Side-chain changes in a nanobody modeled against a GST N-terminal domain-containing protein

The target is a GST N-terminal domain-containing protein with this sequence: MKLVRWFLGCIILFFNFVFTPRSKKRASDEQAQLDQQTSQFKLYQFKACPFCVKVRRAIKREGLNIETRDAKDNEQYRQELLEQGGKVKVPCLRIEQNGQVQWLYESNDIIAYLNKVAA

The starting binder is a nanobody, numbered sequentially along its chain, as is the target: QVQLVESGGGLVQAGGSLRLSCAASGSIYSAYFWGWYRQAPGKQRDFLAVIDEYGGTKYADSVKGRFTISRDNAKNTAYLQMNSLKVEDTAVYYCAALLLDYEPGLYWGQGTQVTVSS

This is the structural model for those sequences.
């Protein structure tokens, strides 16, 4: 499973490098409102994880700006995933709104949530 | 088990057209990426075209303007429309699909022969 994910990650990274999704465009004030909302979001991820690449491509396609946190090379981020999110698993979207934090796992659920945010 | 099945190959005269199809069976989810490649005898397998999950495409320079990749997600199928065929397009054509949501992997078809005669 780890080897299969690594191999798929290498393939999808190559295609993503060559073939970046075209971002959705909006009026400047609409984009600024989205950026303010997403400034509180954090995507915990591994760069070469194929499901993390899938989420990053969806973020790019929707024209969202979300900070990424590389949990492979940062022990503090893995500790945050375990202790605050409940499990060391990526991708995971940390959603902070009105002082409350949600930890959303699973690439397809993250993409569905972000599509609604961008709608 | 996921399998890719190519069809549409055959013999065609130079200047003619062919449409190749590639269907993924055994998966209820659409493939993430599709690609088309070809291999002439004694040569390496060459990239031709790729289509991403949003319908964006890229082509090798040798086929730009003549070949068009497309996809039908409901049928889990990719197509390669080949126009203005040349003798040097003679090769075995392969489709490839990258699946992520069901049985993740890079899958290849068996290949279909395209022969362009002058």
């Amino acid at each position: 499973m780890k080897l299969v994910r690594w191999f798929l990650g290498c393939i999808i990274l190559f295609f993503n490098f060559v073939f970046t999704p075209r971002s959705k465009k909006r009026a400047s004030d609409e984009q600024a409102q989205l950026d303010q909302q997403t400034s509180q979001f954090k995507l915990y991820q591994f760069k070469a994880c194929p499901f993390c690449v899938k989420v990053r491509r969806a973020i790019k396609r929707e024209g969202l700006n979300i900070e990424t946190r590389d949990a492979k090379d940062n022990e503090q981020y893995r500790q945050e995933l375990l202790e605050q999110g409940g499990k060391v698993k990526v991708p995971c979207l940390r959603i902070e709104q009105n002082g409350q934090v949600q930890w959303l796992y699973e690439s397809n659920d993250i993409i569905a949530y972000l599509n609604k945010v961008a709608a | 088990q996921v399998q890719l099945v190519e069809s549409g190959g055959g013999l065609v005269q130079a200047g003619g057209s062919l449409r190749l199809s590639c269907a993924a069976s055994g998966s209820i989810y659409s493939a993430y990426f599709w690609g088309w490649y070809r291999q002439a005898p004694g040569k390496q397998r060459d990239f031709l075209a790729v289509i991403d999950e949003y319908g964006g495409t890229k082509y090798a320079d040798s086929v730009k303007g003549r070949f068009t990749i497309s996809r039908d997600n409901a049928k889990n199928t990719a197509y390669l429309q080949m126009n203005s065929l040349k003798v040097e397009d003679t090769a075995v054509y392969y489709c490839a699909a990258l699946l992520l949501d069901y049985e993740p992997g890079l899958y290849w078809g068996q290949g279909t022969q395209v022969t362009v005669s002058s």

All structures and binding outcomes described here are computed predictions, not measurements.

The outcome of D52L+Y54W+K58F is a large predicted loss of binding relative to the starting design. All three changes lie in CDR2, where D52 forms a salt bridge with target R57, Y54 rests against target P21 and R61, and K58 lies along target V18 and F19. The mutant has no reliable placement on the target. Leucine cannot keep the salt bridge, which may contribute. The starting sequence remains the working design.

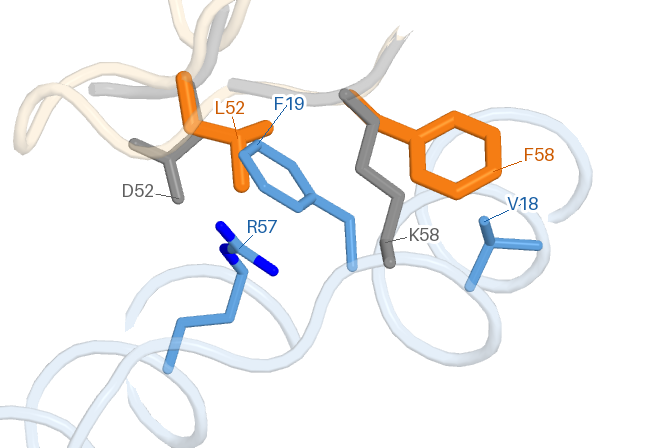
K58F and D52L near target V18, F19 and R57, overlaid on the earlier pose, with old side chains gray, new ones orange and target residues blue. Only one of the repeated predictions is pictured each time, with dashes for its possible hydrogen bonds; some don't hold up in repeat predictions, and the text doesn't count them.

The predicted effect of L98E on binding, judged against the working design, is a large reduction. L98, in CDR3, contacts target I12 on a hydrophobic helix, and with glutamate there the model cannot settle on a complex. The likely reason is the cost of stripping water from a carboxylate beside nonpolar side chains. L98 stays.

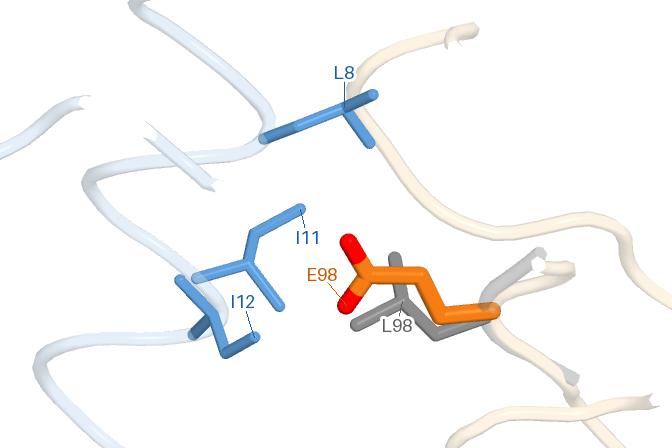
L98E beside target L8, I11 and I12, overlaid on the earlier pose.

The next mutant is F33R+L100F, and the computed outcome for binding is a steep decline. F33, in CDR1, lies against target F15 and R57, while L100, in CDR3, meets target K54. No dependable pose emerges. Arginine beside the target's own arginine could be repulsive, and the larger F100 could crowd its site. Neither change is kept.

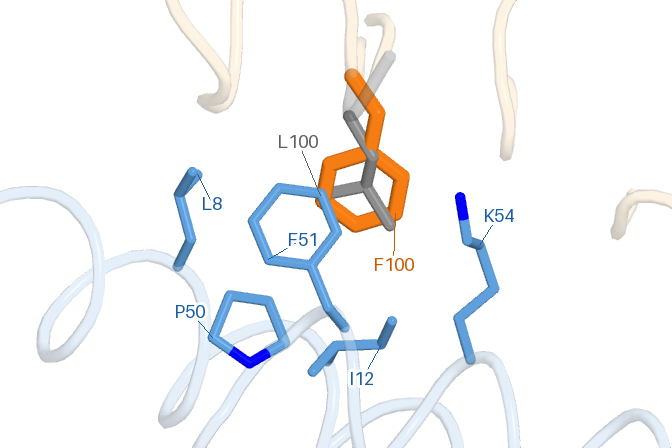
L100F among target L8, I12, P50, F51 and K54, overlaid on the earlier pose.

When Y32K is introduced into the working design, predicted binding falls sharply. The CDR1 tyrosine contacts target I12 and K54, whereas the lysine mutant cannot be docked with confidence. A positive charge so close to target K54 and R57 is a plausible cause, and Y32 is retained.

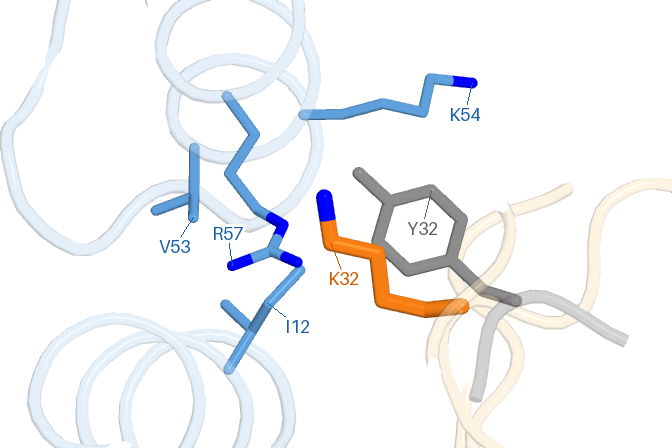
Y32K near target I12, V53, K54 and R57, overlaid on the earlier pose.

Modeling suggests that D52K+Y54P+L98M greatly loosens binding, leaving the arrangement of the complex uncertain. Lysine reverses the charge facing target R57, and proline removes the ring that covers target P21 and R61 while constraining the CDR2 backbone. Methionine is a milder substitute beside target I12, but its effect cannot be separated from theirs. The mutant is set aside.

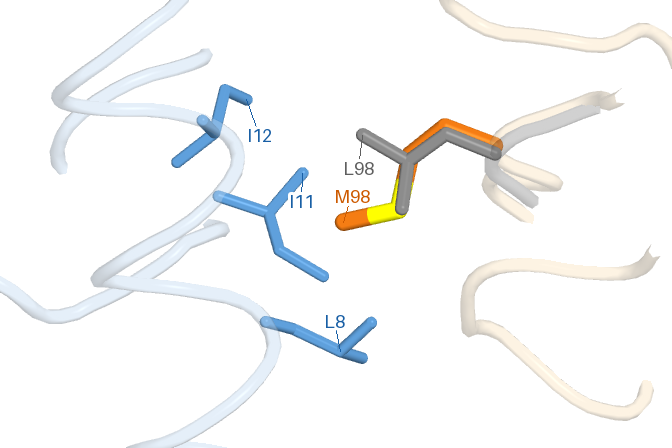
L98M next to target L8, I11 and I12, overlaid on the earlier pose.

The outcome of F33D+K58M+L106I is a large loss of predicted binding. The original residues touch target F15 and R57, V18 and F19, and I11, respectively, and the mutant yields no trustworthy pose. Aspartate at binder position 33 might pair with target R57, but it offers target F15 no hydrophobic surface, which could outweigh any attraction. The working design is unchanged.

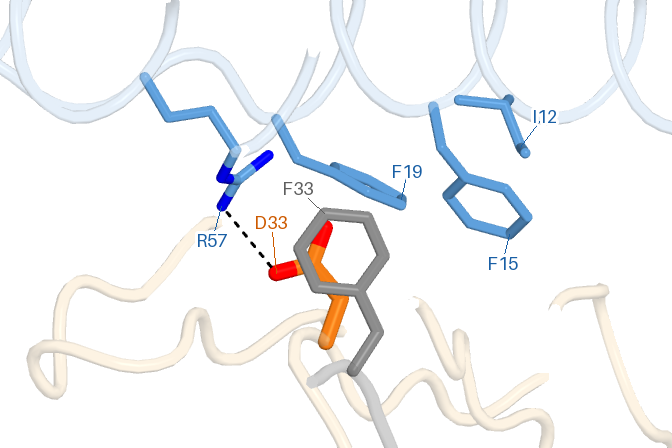
F33D with target I12, F15, F19 and R57.

The effect of Y32L+Y54W on modeled binding is a reduction. L32 gives up the tyrosine's contacts with target I12 and K54 and only grazes R57. W54 keeps target P21 and R61 and extends to R57 and A58. Elsewhere, binder F33 reaches target F19 and binder L100 reaches target P50, but binder D101 loses its hydrogen bond to target N108. The added packing apparently fails to offset the losses, and both changes are dropped.

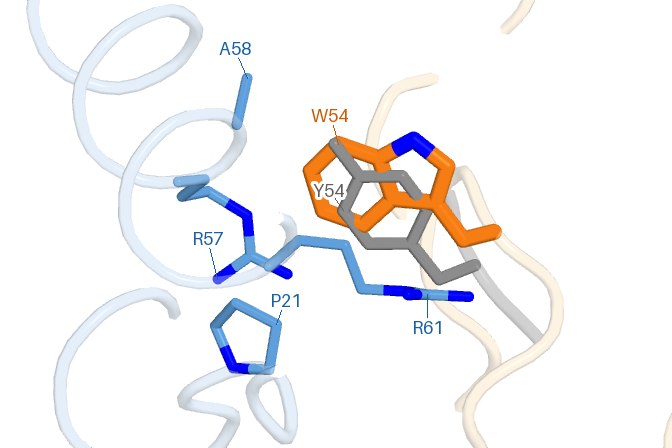
Y54W with target P21, R57, A58 and R61.

The binder next receives D52I+Y54V, and the predicted outcome is a severe decline, with no well-defined binding position. Isoleucine cannot pair with target R57, and valine has much less surface than tyrosine to lay against target P21 and R61. Either loss could be responsible, and the original CDR2 stays.

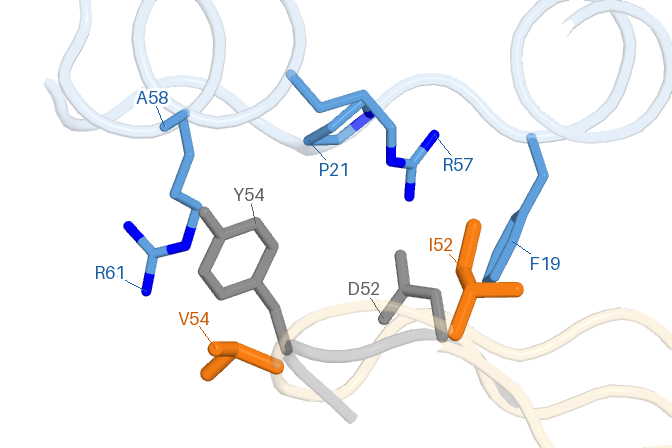
Y54V and D52I near target F19, P21, R57, A58 and R61, overlaid on the earlier pose.

When D52G+L98F is introduced, computed binding drops steeply and the pose becomes unreliable. Glycine removes both the salt bridge to target R57 and the contact with target F19. Phenylalanine keeps binder position 98 hydrophobic, although it may be too bulky beside target I12. Neither change is carried forward.

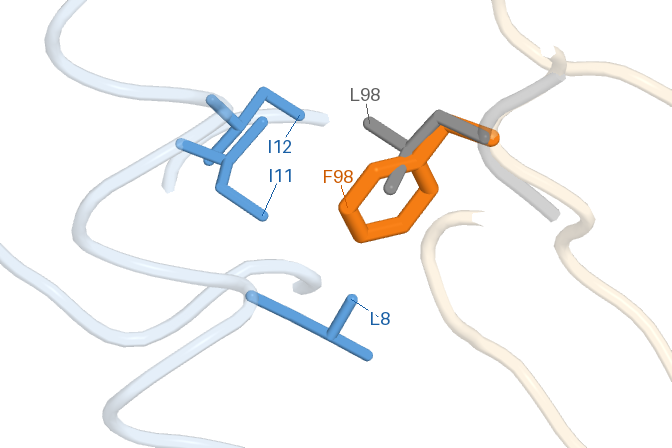
L98F beside target L8, I11 and I12, overlaid on the earlier pose.

The model suggests that Y32D+Y54D+G105Y loosens binding substantially, and it gives no convincing complex. The aspartates replace rings that lie against target I12 and K54 and against target P21 and R61. In CDR3, a large ring replaces a glycine that just brushes target L8. Acidic residues near basic ones are evidently not enough to rescue this combination, which is discarded.

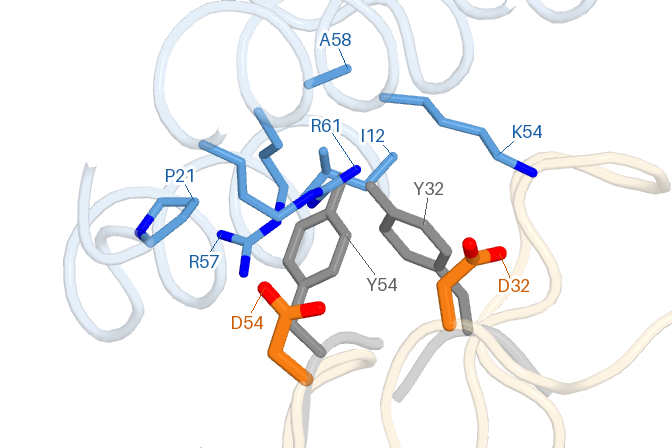
Y54D and Y32D with target I12, P21, K54, R57, A58 and R61.

The outcome of Y54D+K58L is a large predicted loss of binding, again without a credible pose. Leucine seems chemically suited to target V18 and F19, which the binder's lysine contacts. Suspicion therefore falls more on the loss of the tyrosine ring from target P21 and R61, though this mutant does not isolate it. The working design stands.

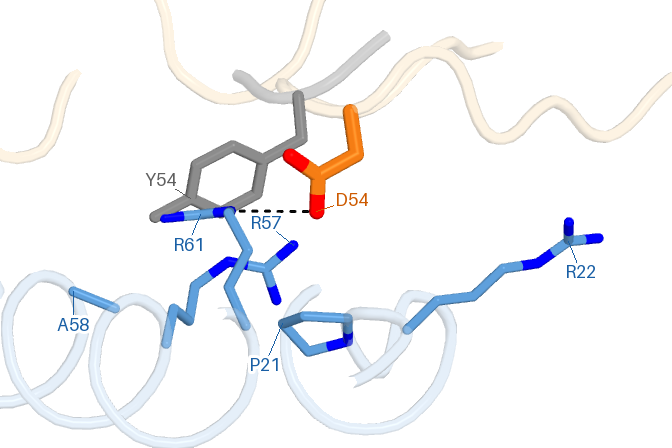
Y54D with target P21, R22, R57, A58 and R61.

The computed effect of P104Y+G105L+L106T on binding is a large reduction. In CDR3, P104 lightly touches target V4, L8 and F51, G105 skims target L8, and L106 sits against target I11. The mutant's placement is unresolved. Replacing proline and glycine together may reshape the loop, and threonine offers less hydrophobic surface than leucine. None of the changes is adopted.

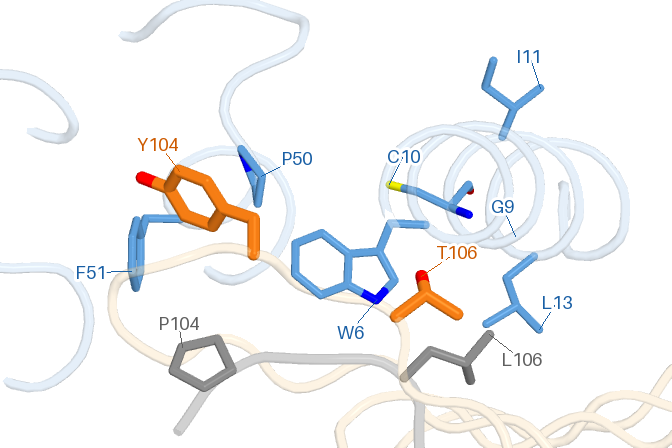
L106T and P104Y with target W6, G9, C10, I11, L13, P50 and F51.

A single change, D52N, is made, and the predicted outcome for binding is a steep decline. Asparagine has nearly the size and shape of aspartate but lacks its charge, and the model no longer places the binder reliably. This points to the salt bridge with target R57, more than the packing against target F19, as the main contribution of D52, which is retained.

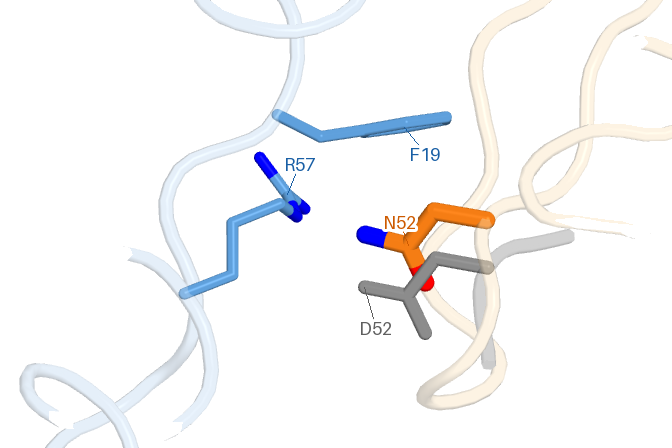
D52N with target F19 and R57.

When Y32H is introduced, predicted binding improves. Histidine keeps the contact with target K54 and gives up target I12. Binder F33 and V50 now reach target F19 as D52 loses touch with it, and binder L98 gains target F15. The smaller, mostly neutral ring may let neighboring residues settle onto the target's phenylalanines without bringing lysine's positive charge. Size alone is not the explanation established here, since leucine at this position belongs to a mutant predicted to be weaker. The Y32H mutant becomes the working design.

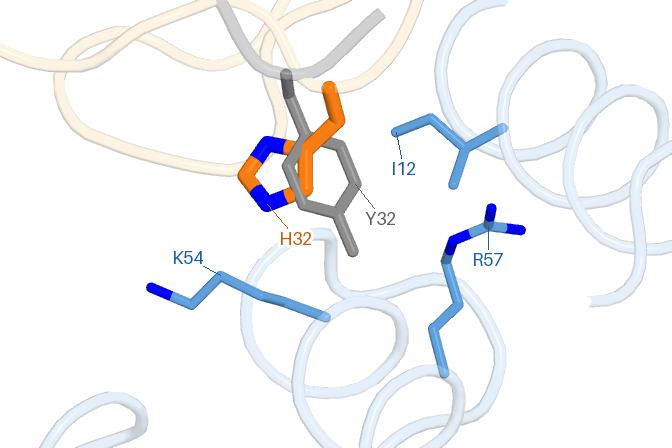
Y32H with target I12, K54 and R57.

The modeled complex suggests that K58W+L98I tightens binding relative to the new working design. W58 contacts target F19 but not V18, and framework residue F47 of the binder joins it on F19. I98 keeps target F15 while giving up the leucine's contacts with I11 and I12. An aromatic cluster around target F19 is a plausible source of the gain, though the two changes are not tested separately. Both are carried forward.

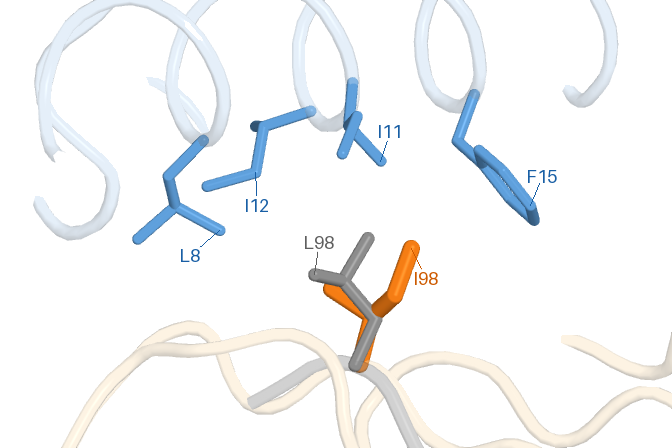
L98I with target L8, I11, I12 and F15.

The outcome of D52E+Y54H+I98A is a large loss of modeled binding, and the docking is no longer dependable. Glutamate keeps the charge but may overreach target R57. Histidine offers less surface to target P21 and R61, and alanine is probably too short to meet target F15. The cause cannot be assigned, and the working design is kept.

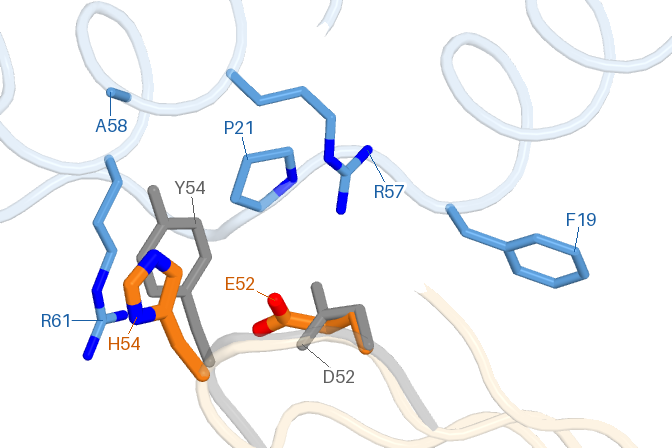
D52E and Y54H near target F19, P21, R57, A58 and R61, overlaid on the earlier pose.

The predicted effect of F33M+W58F+P104S is a large reduction in binding. In the working design, F33 spans target F15, F19 and R57, W58 covers target F19, and P104 now rests against target P50 and F51. No secure pose is found for the mutant. Each change removes or shrinks a ring, so weaker packing is a reasonable inference. All three are rejected.

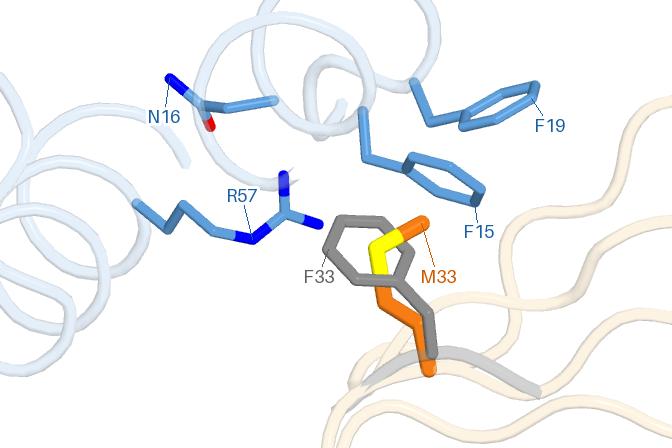
F33M near target F15, N16, F19 and R57, overlaid on the earlier pose.

The changes H32A+G56Q+L106W are made together, and the computed outcome for binding is an improvement. A32 loses the histidine's contact with target K54 and makes no lasting contact of its own. In CDR2, where G56 has no persistent partner, Q56 lies against target P21 and R22 and hydrogen bonds to the R22 backbone and to R61. W106 keeps target I11 and adds F7. The new polar and aromatic contacts plausibly account for the gain, though their shares are unknown. This mutant becomes the working design.

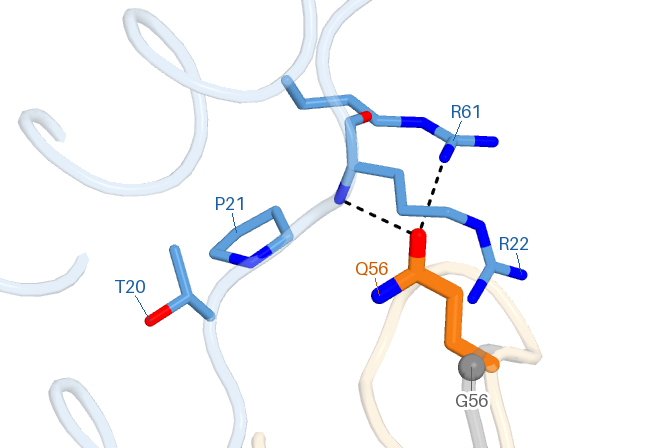
G56Q with target T20, P21, R22 and R61.

When F33Q+Y54D is introduced, predicted binding declines sharply and no clear pose remains. Glutamine replaces the ring between target F15, F19 and R57. Aspartate replaces a tyrosine that contacts target P21 and R61 and by now also hydrogen bonds to the backbone of target A58. Smaller polar groups probably cannot fill these surfaces, and neither change is kept.

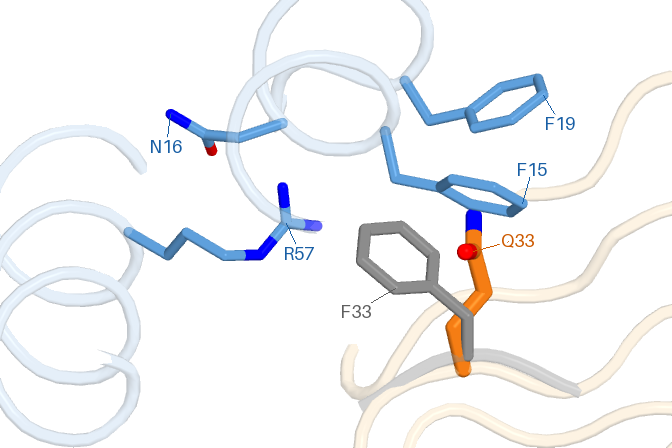
F33Q near target F15, N16, F19 and R57, overlaid on the earlier pose.

The best design overall carries Y32A+G56Q+K58W+L98I+L106W, has a confidently modeled interface, and is predicted to bind far better than the starting nanobody. Its sequence is: QVQLVESGGGLVQAGGSLRLSCAASGSIYSAAFWGWYRQAPGKQRDFLAVIDEYGQTWYADSVKGRFTISRDNAKNTAYLQMNSLKVEDTAVYYCAAILLDYEPGWYWGQGTQVTVSS

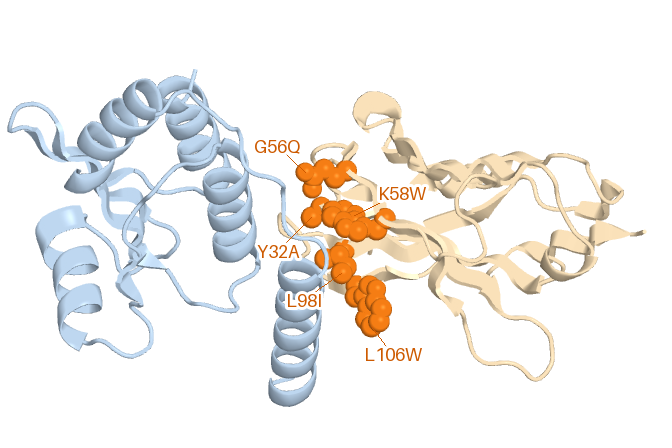
The whole final complex, with the target pale blue, the binder pale orange and side chains that differ from the start as orange spheres.

The predictions favor a binder that combines hydrophobic packing with well-placed acidic groups. Target F15 and F19 are covered by binder F33, F47, V50, W58 and I98, while binder W106 reaches target F7 and I11. Binder L100 and P104 supply nonpolar contact around target P50 and F51. Among the charged positions, the evidence is clearest for aspartate at binder position 52, which pairs with target R57 alongside binder E53. Binder D101 pairs with target K54 and hydrogen bonds to target N108, although neither E53 nor D101 is varied. Near target P21, R22 and R61, the favored arrangement is a tyrosine at binder position 54 and a hydrogen-bonding glutamine at 56. Binder position 32 can be small and need not touch the target.

The predictions disfavor removing the charge at binder position 52, placing glutamate at 98 beside the hydrophobic helix, and placing lysine at 32 near the target's basic residues. Every mutant that replaces binder F33 or Y54 also fares worse, so both rings appear worth keeping, with the caution that they are only ever changed together with other residues.